# Mutations in a minibinder against a bacterial polymer-forming cytoskeletal protein

The target, a bacterial polymer-forming cytoskeletal protein: MLKLGADMTEWEKRTIDTEFTTIIGKGDRFYGDIRGKGNLKVEGVVIGDIDIKGIVFIDINAVVEGDIKAKDITIAGQVKGNVNIKRRAEVFGSARLYGEIYSKFLFIDEGVKGKFNVDAGKKQTHTFAERRRAYIPDKNKR

The starting minibinder: QTMLEEIKESMLEVFGENGEEFVKRFEKAVKEKGIETEEEIMALFMQMLDEFMIEEDKKEANQ

Modelled complex:
């Protein structure tokens, strides 16, 4: 059920504009690697690596254990592994992250828990933003 | 380096010429709205980026 206007959640806004080619449904458990050119929505459990050229959505009850590569990602659920995103990563406050996350544009809502780091291996090659708190990389000059 | 400069560099790296046009529109909007805090700047950026990326993805889908 979709709500529009003032009641529409940010998650609903992201998914309503996205055409998915693959959905790992609620209650499903997938063991293995997923590769593709389209868009992927994970509502269940994936144990393995994800390499998707398009957009990946990790739903609020979803669990991914493995590394993720994608053009864009929106995370509302749990991810254990390294997340390497080409363009935009958005992490909702419901998310639980364990590992490293990199994206050119990174937005992290208040409430995200777990143990995660932004990959700082490449000097100042990415920008952080948070809807309620901004993480802005400083130039580390001496 | 300011947040605006980092946004400009990132948009150019990811989107090339289309990113340059976005940055011009974004900077104009910041000035017209009198936005000064980094929090306000980032909120506007996120809003405008959402719309921009939808249009960029539509261009790719029509190829």
């Amino acid at each position: 059920m979709l709500k529009l206007g003032a009641d529409m959640t940010e998650w609903e806004k992201r998914t309503i504009d996205t055409e998915f080619t693959t959905i790992i449904g609620k209650g499903d458990r997938f063991y293995g690697d997923i590769r593709g050119k389209g868009n992927l929505k994970v509502e269940g459990v994936v144990i393995g690596d994800i390499d998707i050229k398009g957009i990946v959505f990790i739903d609020i009850n979803a669990v991914v254990e493995g590394d993720i590569k994608a053009k864009d990602i929106t995370i509302a659920g749990q991810v254990k592994g390294n997340v390497n995103i080409k363009r935009r990563a958005e992490v909702f406050g419901s998310a639980r992250l364990y590992g490293e996350i990199y994206s050119k544009f990174l937005f992290i809502d208040e409430g995200v828990k777990g143990k995660f780091n932004v990959d700082a291996g490449k000097k100042q090659t990415h920008t952080f933003a948070e809807r309620r708190r901004a993480y802005i990389p400083d130039k580390n000059k001496r | 380096q300011t947040m605006l400069e980092e946004i400009k560099e990132s948009m150019l790296e990811v989107f090339g010429e289309n990113g340059e046009e976005f940055v011009k529109r974004f900077e104009k909007a910041v000035k017209e709205k009198g936005i000064e805090t980094e929090e306000e700047i980032m909120a506007l950026f996120m809003q405008m980026l959402d719309e921009f990326m939808i249009e960029e993805d539509k261009k790719e889908a029509n190829q």

Every structure and binding effect described here was predicted by computation, not measured.

## Step 1: Met46Arg, Met53Leu

The binder received arginine in place of Met46 and leucine in place of Met53, both on helix 3. Met46 had rested on target Phe107, and Met53 on target Arg87 and Arg88.

Predicted affinity rose sharply, and this design became the template for further mutations. In a shifted pose, both residues kept those contacts. Arg46 added salt bridges to target Glu90 and Asp109, which may have outweighed repulsion from target Arg14, though Leu53 could also have contributed.

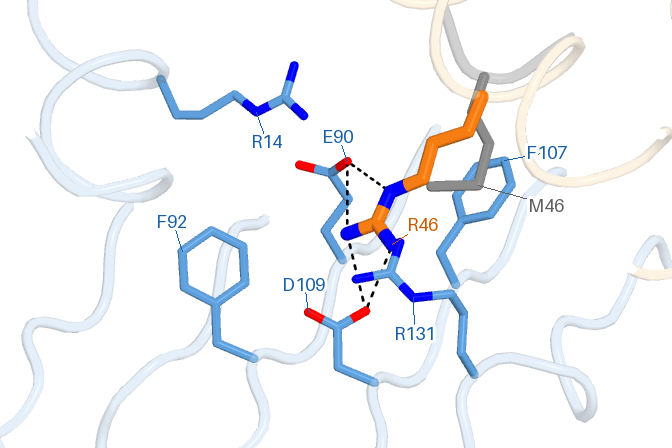
Arginine in place of Met46 near target Glu90, Phe107 and Asp109, with the old side chain gray, the new one orange and target residues blue. Only one of the repeated predictions is pictured each time, with dashes for its possible hydrogen bonds; the text follows the consensus of the predictions, so the two can differ.

## Step 2: Met11Phe, Arg46Leu, Leu53Ile, Glu56Lys

This step put phenylalanine in place of Met11, leucine in place of Arg46, isoleucine in place of Leu53 and lysine in place of Glu56. Met11, on helix 1, had touched target Phe105, and Arg46 the target's acidic pair, while Leu53 and, faintly, Glu56 had met target Arg87.

The combination was predicted to be severely damaging. No reliable bound structure emerged, leaving the cause unresolved.

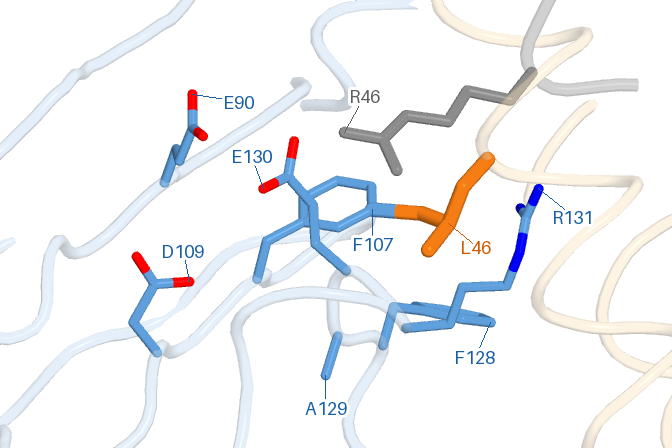
Leucine in place of Arg46, with target Glu90, Phe107 and Asp109.

## Step 3: Glu13Lys, Arg46Lys, Glu56Met, Asp57Met

Lysine went in place of Glu13 and Arg46, and methionine in place of Glu56 and Asp57. Like Arg46, two of these had formed salt bridges: Glu13 with target Lys104, and Asp57 with target Lys71 and Arg87.

Predicted affinity fell steeply, and the binder could not be placed with confidence. Removing acids that faced basic target residues plausibly contributed.

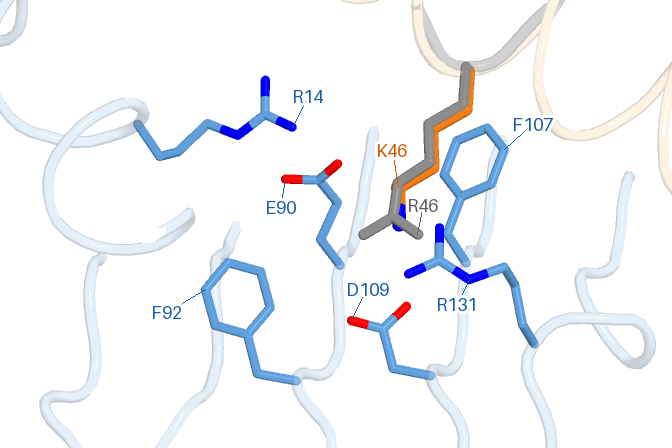
Lysine in place of Arg46, overlaid on the template's pose near target Glu90 and Asp109.

## Step 4: Phe15Tyr, Glu56Asp

The mutations were tyrosine in place of Phe15, which had lain against target Arg87 and Phe105, and aspartate in place of Glu56, which had grazed that arginine.

A large fall in predicted affinity followed. Asp56 gained a salt bridge to target Arg87, but Tyr15 touched only target Phe105, and binder Val14 lost target Lys104. The added hydroxyl may have disturbed the seating of helix 1.

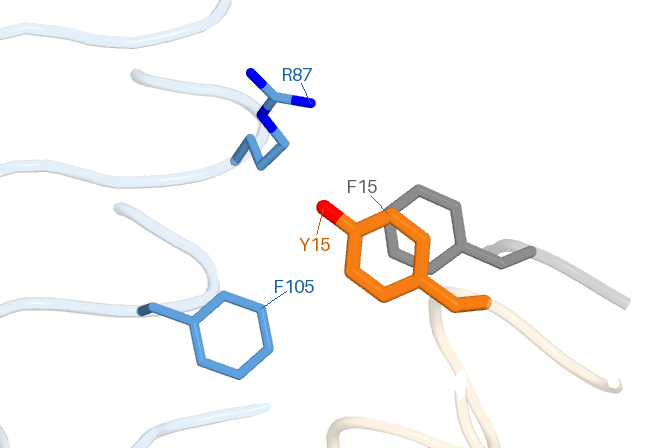
Tyrosine in place of Phe15, beside target Arg87 and Phe105.

## Step 5: Glu36Lys, Leu49Phe

Lysine was put in place of Glu36, a loop residue without lasting target contact, and phenylalanine in place of Leu49, which had met target Phe105 and Phe107 from helix 3.

Predicted affinity fell. Phe49 kept both partners and reached target Arg88, while Lys36 stayed unengaged, so the contacts did not explain the loss.

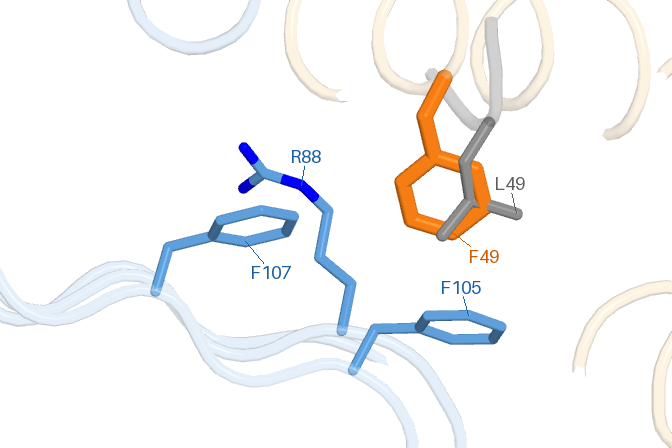
Phenylalanine in place of Leu49, among target Arg88, Phe105 and Phe107.

## Step 6: Glu39Lys, Leu49Phe

Phenylalanine in place of Leu49 was now paired with lysine in place of Glu39, a helix 3 residue with no regular target partner.

This pairing was predicted to be very damaging. The binder shifted, Phe49 made the same contacts as in step 5, and Lys39 found no stable partner. Added positive charge may have suited this arginine-rich surface poorly.

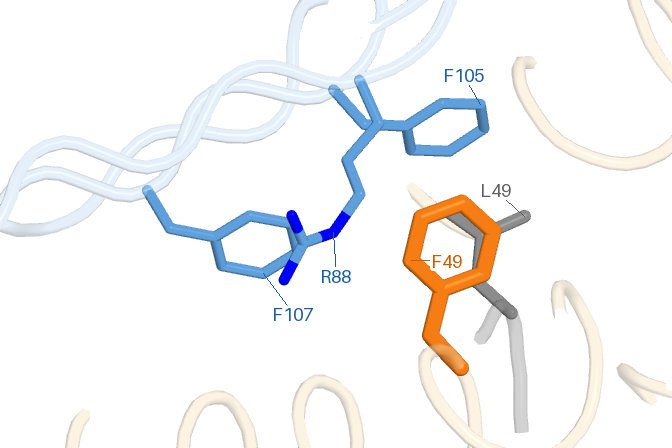
Target Arg88, Phe105 and Phe107 around phenylalanine in place of binder Leu49.

## Step 7: Phe45Met, Arg46Met, Asp50Arg, Asp57Ser

Helix 3 took methionine in place of Phe45 and Arg46, arginine in place of Asp50 and serine in place of Asp57. Phe45 had contacted target Phe105 and Phe107. The others had formed salt bridges, in Asp50's case with target Arg14 and Arg88.

Predicted affinity fell far below the template's, and no dependable complex was obtained. Lost charge pairing, with a new arginine facing target arginines, was a likely cause.

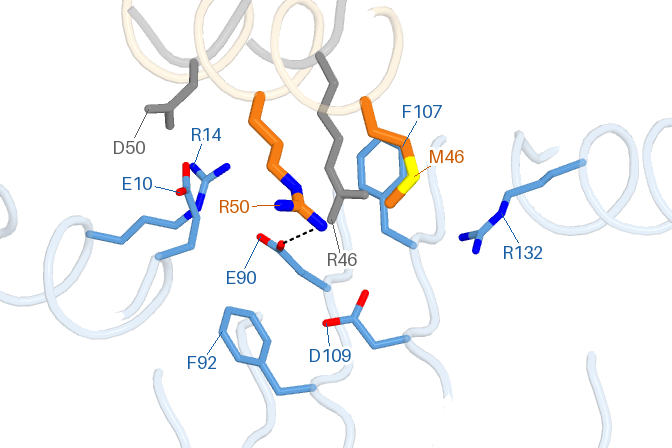
Methionine in place of Arg46 and arginine in place of Asp50, with target Arg14, Glu90 and Phe107.

## Step 8: Met3Leu, Ser10Ala, Val14Asn, Leu49Phe

Leucine in place of Met3, alanine in place of Ser10 and asparagine in place of Val14, all on helix 1, accompanied phenylalanine in place of Leu49. Met3 had lacked a lasting partner. The others had touched target Phe105, with Val14 also reaching target Lys104.

The set was predicted to be advantageous and became the template. Ala10 and Asn14 met target Phe105, and Phe49 again spanned target Arg88, Phe105 and Phe107. However, binder Glu13 and Glu60 lost salt bridges, and Arg46 neared the like-charged target Arg132. Given steps 5 and 6, the larger ring's value may have depended on the accompanying mutations.

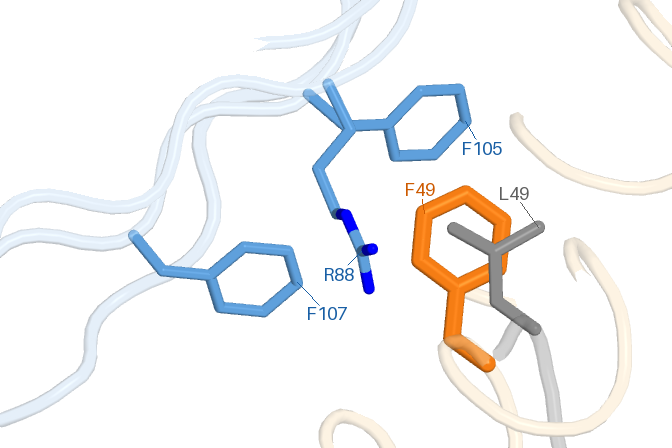
Phenylalanine in place of Leu49, with target Arg88, Phe105 and Phe107.

## Step 9: Phe15His, Asp57Ile

Histidine went in place of Phe15, a neighbour of target Phe105, and isoleucine in place of Asp57, the partner of target Lys71 and Arg87.

Predicted affinity fell heavily, and the binding geometry became uncertain. Either weaker nonpolar packing or the missing carboxylate could have been responsible.

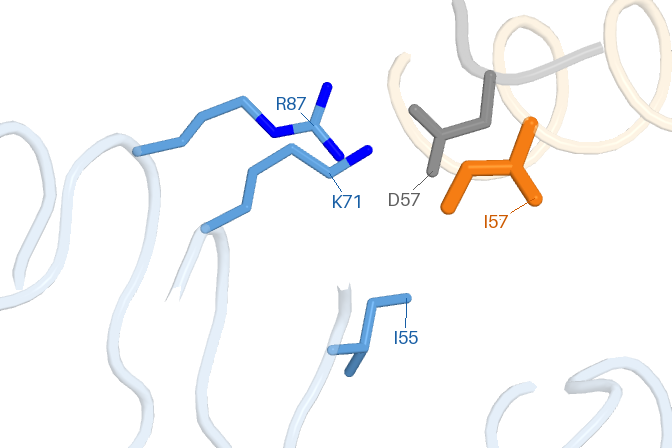
Isoleucine in place of Asp57, overlaid on the template's pose near target Ile55, Lys71 and Arg87.

## Step 10: Ala10Lys, Asp57Arg

This step tried lysine in place of Ala10, which had touched target Phe105, and arginine in place of Asp57, which had bridged target Lys71 and Arg87 close to target Asp72.

Together they were predicted to be strongly damaging. In an altered pose, Lys10 hydrogen-bonded to the backbone of target Lys104, several binder residues reached target Phe128, and Met42 left target Ala134. Arg57 touched target Ile55 and paired with target Asp72, but repulsion from target Arg87 and Arg88 may have cost more.

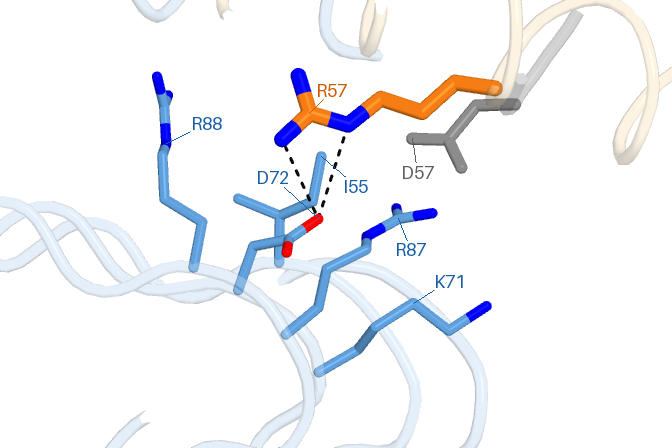
Arginine in place of Asp57, among target Asp72, Arg87 and Arg88.

## Step 11: Glu6Gln, Arg46Ile

Glutamine was put in place of Glu6, which had leaned on target Ile136, and isoleucine in place of Arg46, which had engaged target Glu90, Asp109 and Phe107 near target Arg132.

Predicted affinity rose, and both mutations entered the template. Gln6 added a hydrogen bond to the backbone of target Ile136, while binder Met11 lost target Phe105. Ile46 retained only target Phe107. The hydrogen bond and relief of charge repulsion may together have repaid the lost salt bridges.

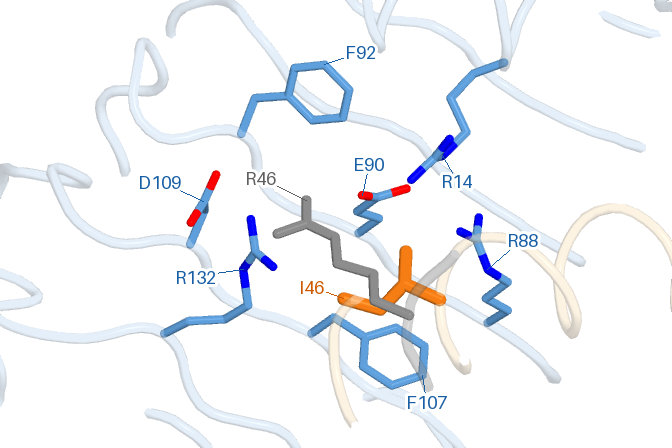
Isoleucine in place of Arg46, near target Glu90, Phe107, Asp109 and Arg132.

## Step 12: Phe49Glu, Glu56Arg

The binder took glutamate in place of Phe49, which had spanned target Arg88, Phe105 and Phe107, and arginine in place of Glu56, which had brushed target Arg87.

The fall in predicted affinity was large, with no trustworthy bound arrangement. A carboxylate probably made a poor partner for the target's aromatic rings.

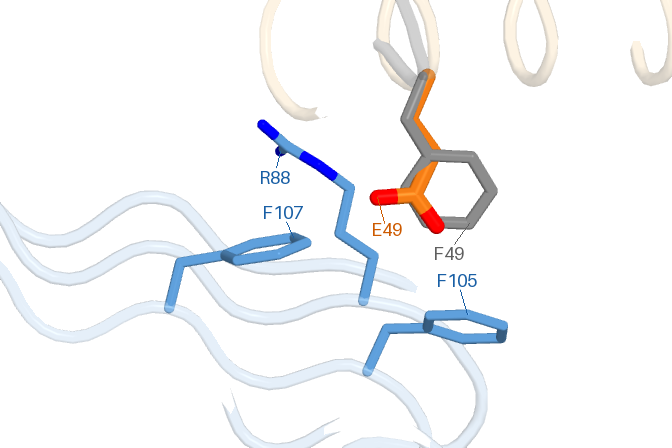
Glutamate in place of Phe49, overlaid on the template's pose beside target Arg88, Phe105 and Phe107.

## Step 13: Glu9Ala, Phe49Asp

Alanine went in place of Glu9, at the edge of target Lys139, and aspartate in place of Phe49, which had covered the target's aromatic pair.

These mutations were predicted to be highly damaging, and the binder's position was unresolved. As in step 12, trading a ring for a charge was the likelier cause, though it was not tested alone.

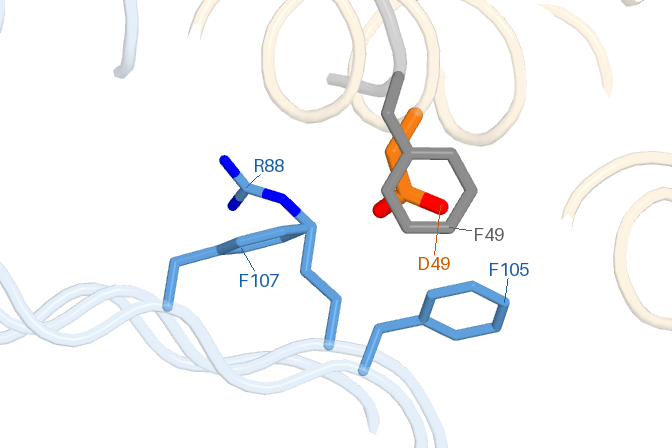
Aspartate in place of Phe49, set on the template's pose with target Arg88, Phe105 and Phe107.

## Step 14: Glu13Gln, Phe45Ile

The mutations were glutamine in place of Glu13, which had skimmed target Lys139 and Arg142, and isoleucine in place of Phe45, which had nestled against target Phe105, Phe107 and Ile136.

Predicted affinity fell sharply, leaving no convincing complex. The smaller, branched isoleucine perhaps could not fill the ring's space.

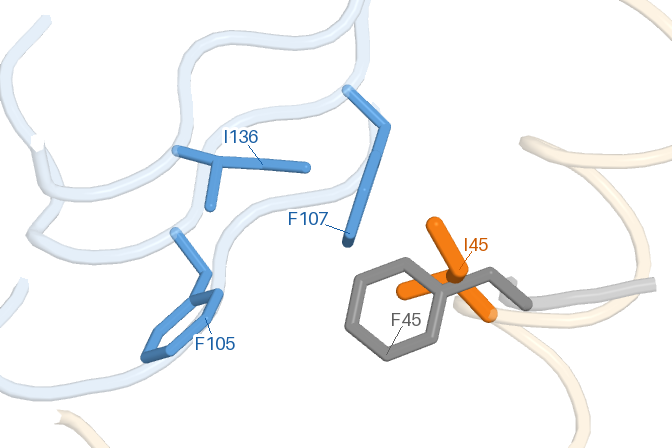
Isoleucine in place of Phe45, overlaid on the template's pose near target Phe105, Phe107 and Ile136.

## Step 15: Ile46Glu, Phe49Leu

Glutamate in place of Ile46 and leucine in place of Phe49 altered two neighbours of target Phe107.

The change was predicted to be severely damaging. Both still touched that ring, but Leu49 missed target Arg88 and Phe105. Binder Gln6 and Asp50 also lost packing against target Ile136 and Arg14, respectively. Reduced coverage and an acid near target Glu90 may both have mattered.

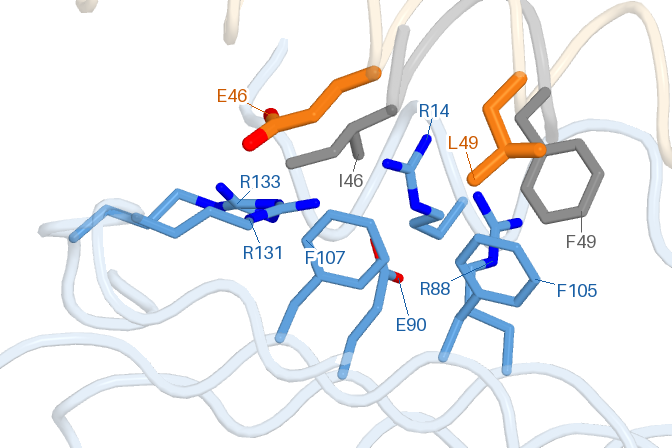
Glutamate in place of Ile46 and leucine in place of Phe49, with target Arg88, Glu90, Phe105 and Phe107.

## Step 16: Leu3Tyr, Glu39Asp, Phe45Trp, Glu56Arg

This step combined tyrosine in place of Leu3, aspartate in place of Glu39, tryptophan in place of Phe45 and arginine in place of Glu56. Glu39 had by now paired with target Arg132, Phe45 had sat against the target's aromatic pair, and the others had made only glancing contacts.

Predicted affinity fell greatly, and no clear binding mode remained. Tryptophan may have been too bulky, but its effect could not be separated from the rest.

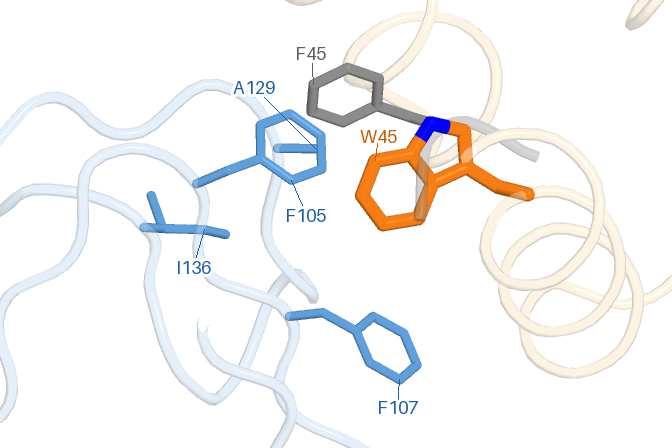
Tryptophan in place of Phe45, with target Phe105, Phe107 and Ile136.

## Step 17: Asn14Val, Ile46Asn, Phe49Met, Leu53Phe

Valine went in place of Asn14, asparagine in place of Ile46, methionine in place of Phe49 and phenylalanine in place of Leu53. Asn14 had only grazed the target, while the others had collectively covered target Arg87, Arg88, Phe105 and Phe107.

The result was a steep fall in predicted affinity. The binder moved, and Asn46 hydrogen-bonded to target Arg88 and Glu90, but Met49 retained only target Phe105 and Gln6 lost target Ile136. The new polar contacts apparently did not offset the lost packing.

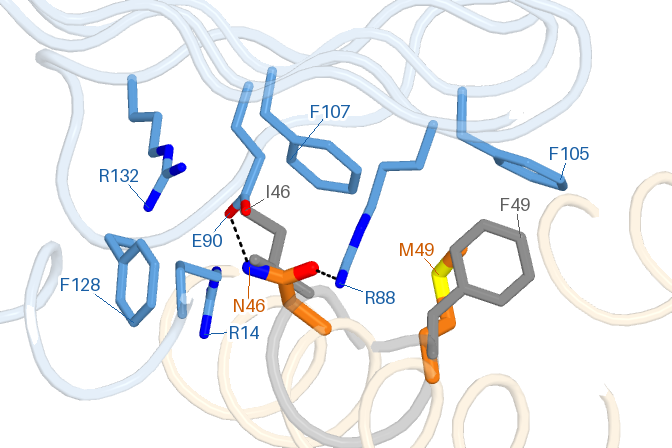
Asparagine in place of Ile46 and methionine in place of Phe49, with target Arg88, Glu90, Phe105 and Phe107.

## What the predictions favored

The best design came from step 11 and also carried the mutations of steps 1 and 8. Its predicted affinity was far above that of the starting binder.

Its sequence: QTLLEQIKEAMLENFGENGEEFVKRFEKAVKEKGIETEEEIMALFIQMFDEFLIEEDKKEANQ

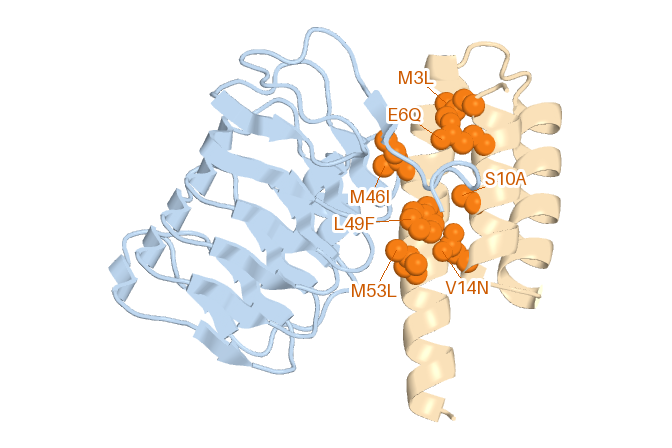
The whole final complex, with the target pale blue, the binder pale orange and side chains differing from the start as orange spheres.

The predictions favored a nonpolar binder face over target Phe105 and Phe107, built from aromatic Phe15, Phe45 and Phe49, small Ala10 and branched Ile46. Beside it, binder Leu53 lay along target Arg87 and Arg88, Met42 covered target Arg132 to Ala134, and Ile7 and hydrogen-bonding Gln6 held target Ile136.

Around that face they favored acids opposite the target's basic residues: binder Glu39 for target Arg132, Asp50 for target Arg88, and Asp57 for target Lys71 and Arg87. Although no mutation was tested alone, the predictions argued against acids at binder position 49, resizing Phe45, more polar rings at position 15, and positive charge at positions 39, 50 or 57.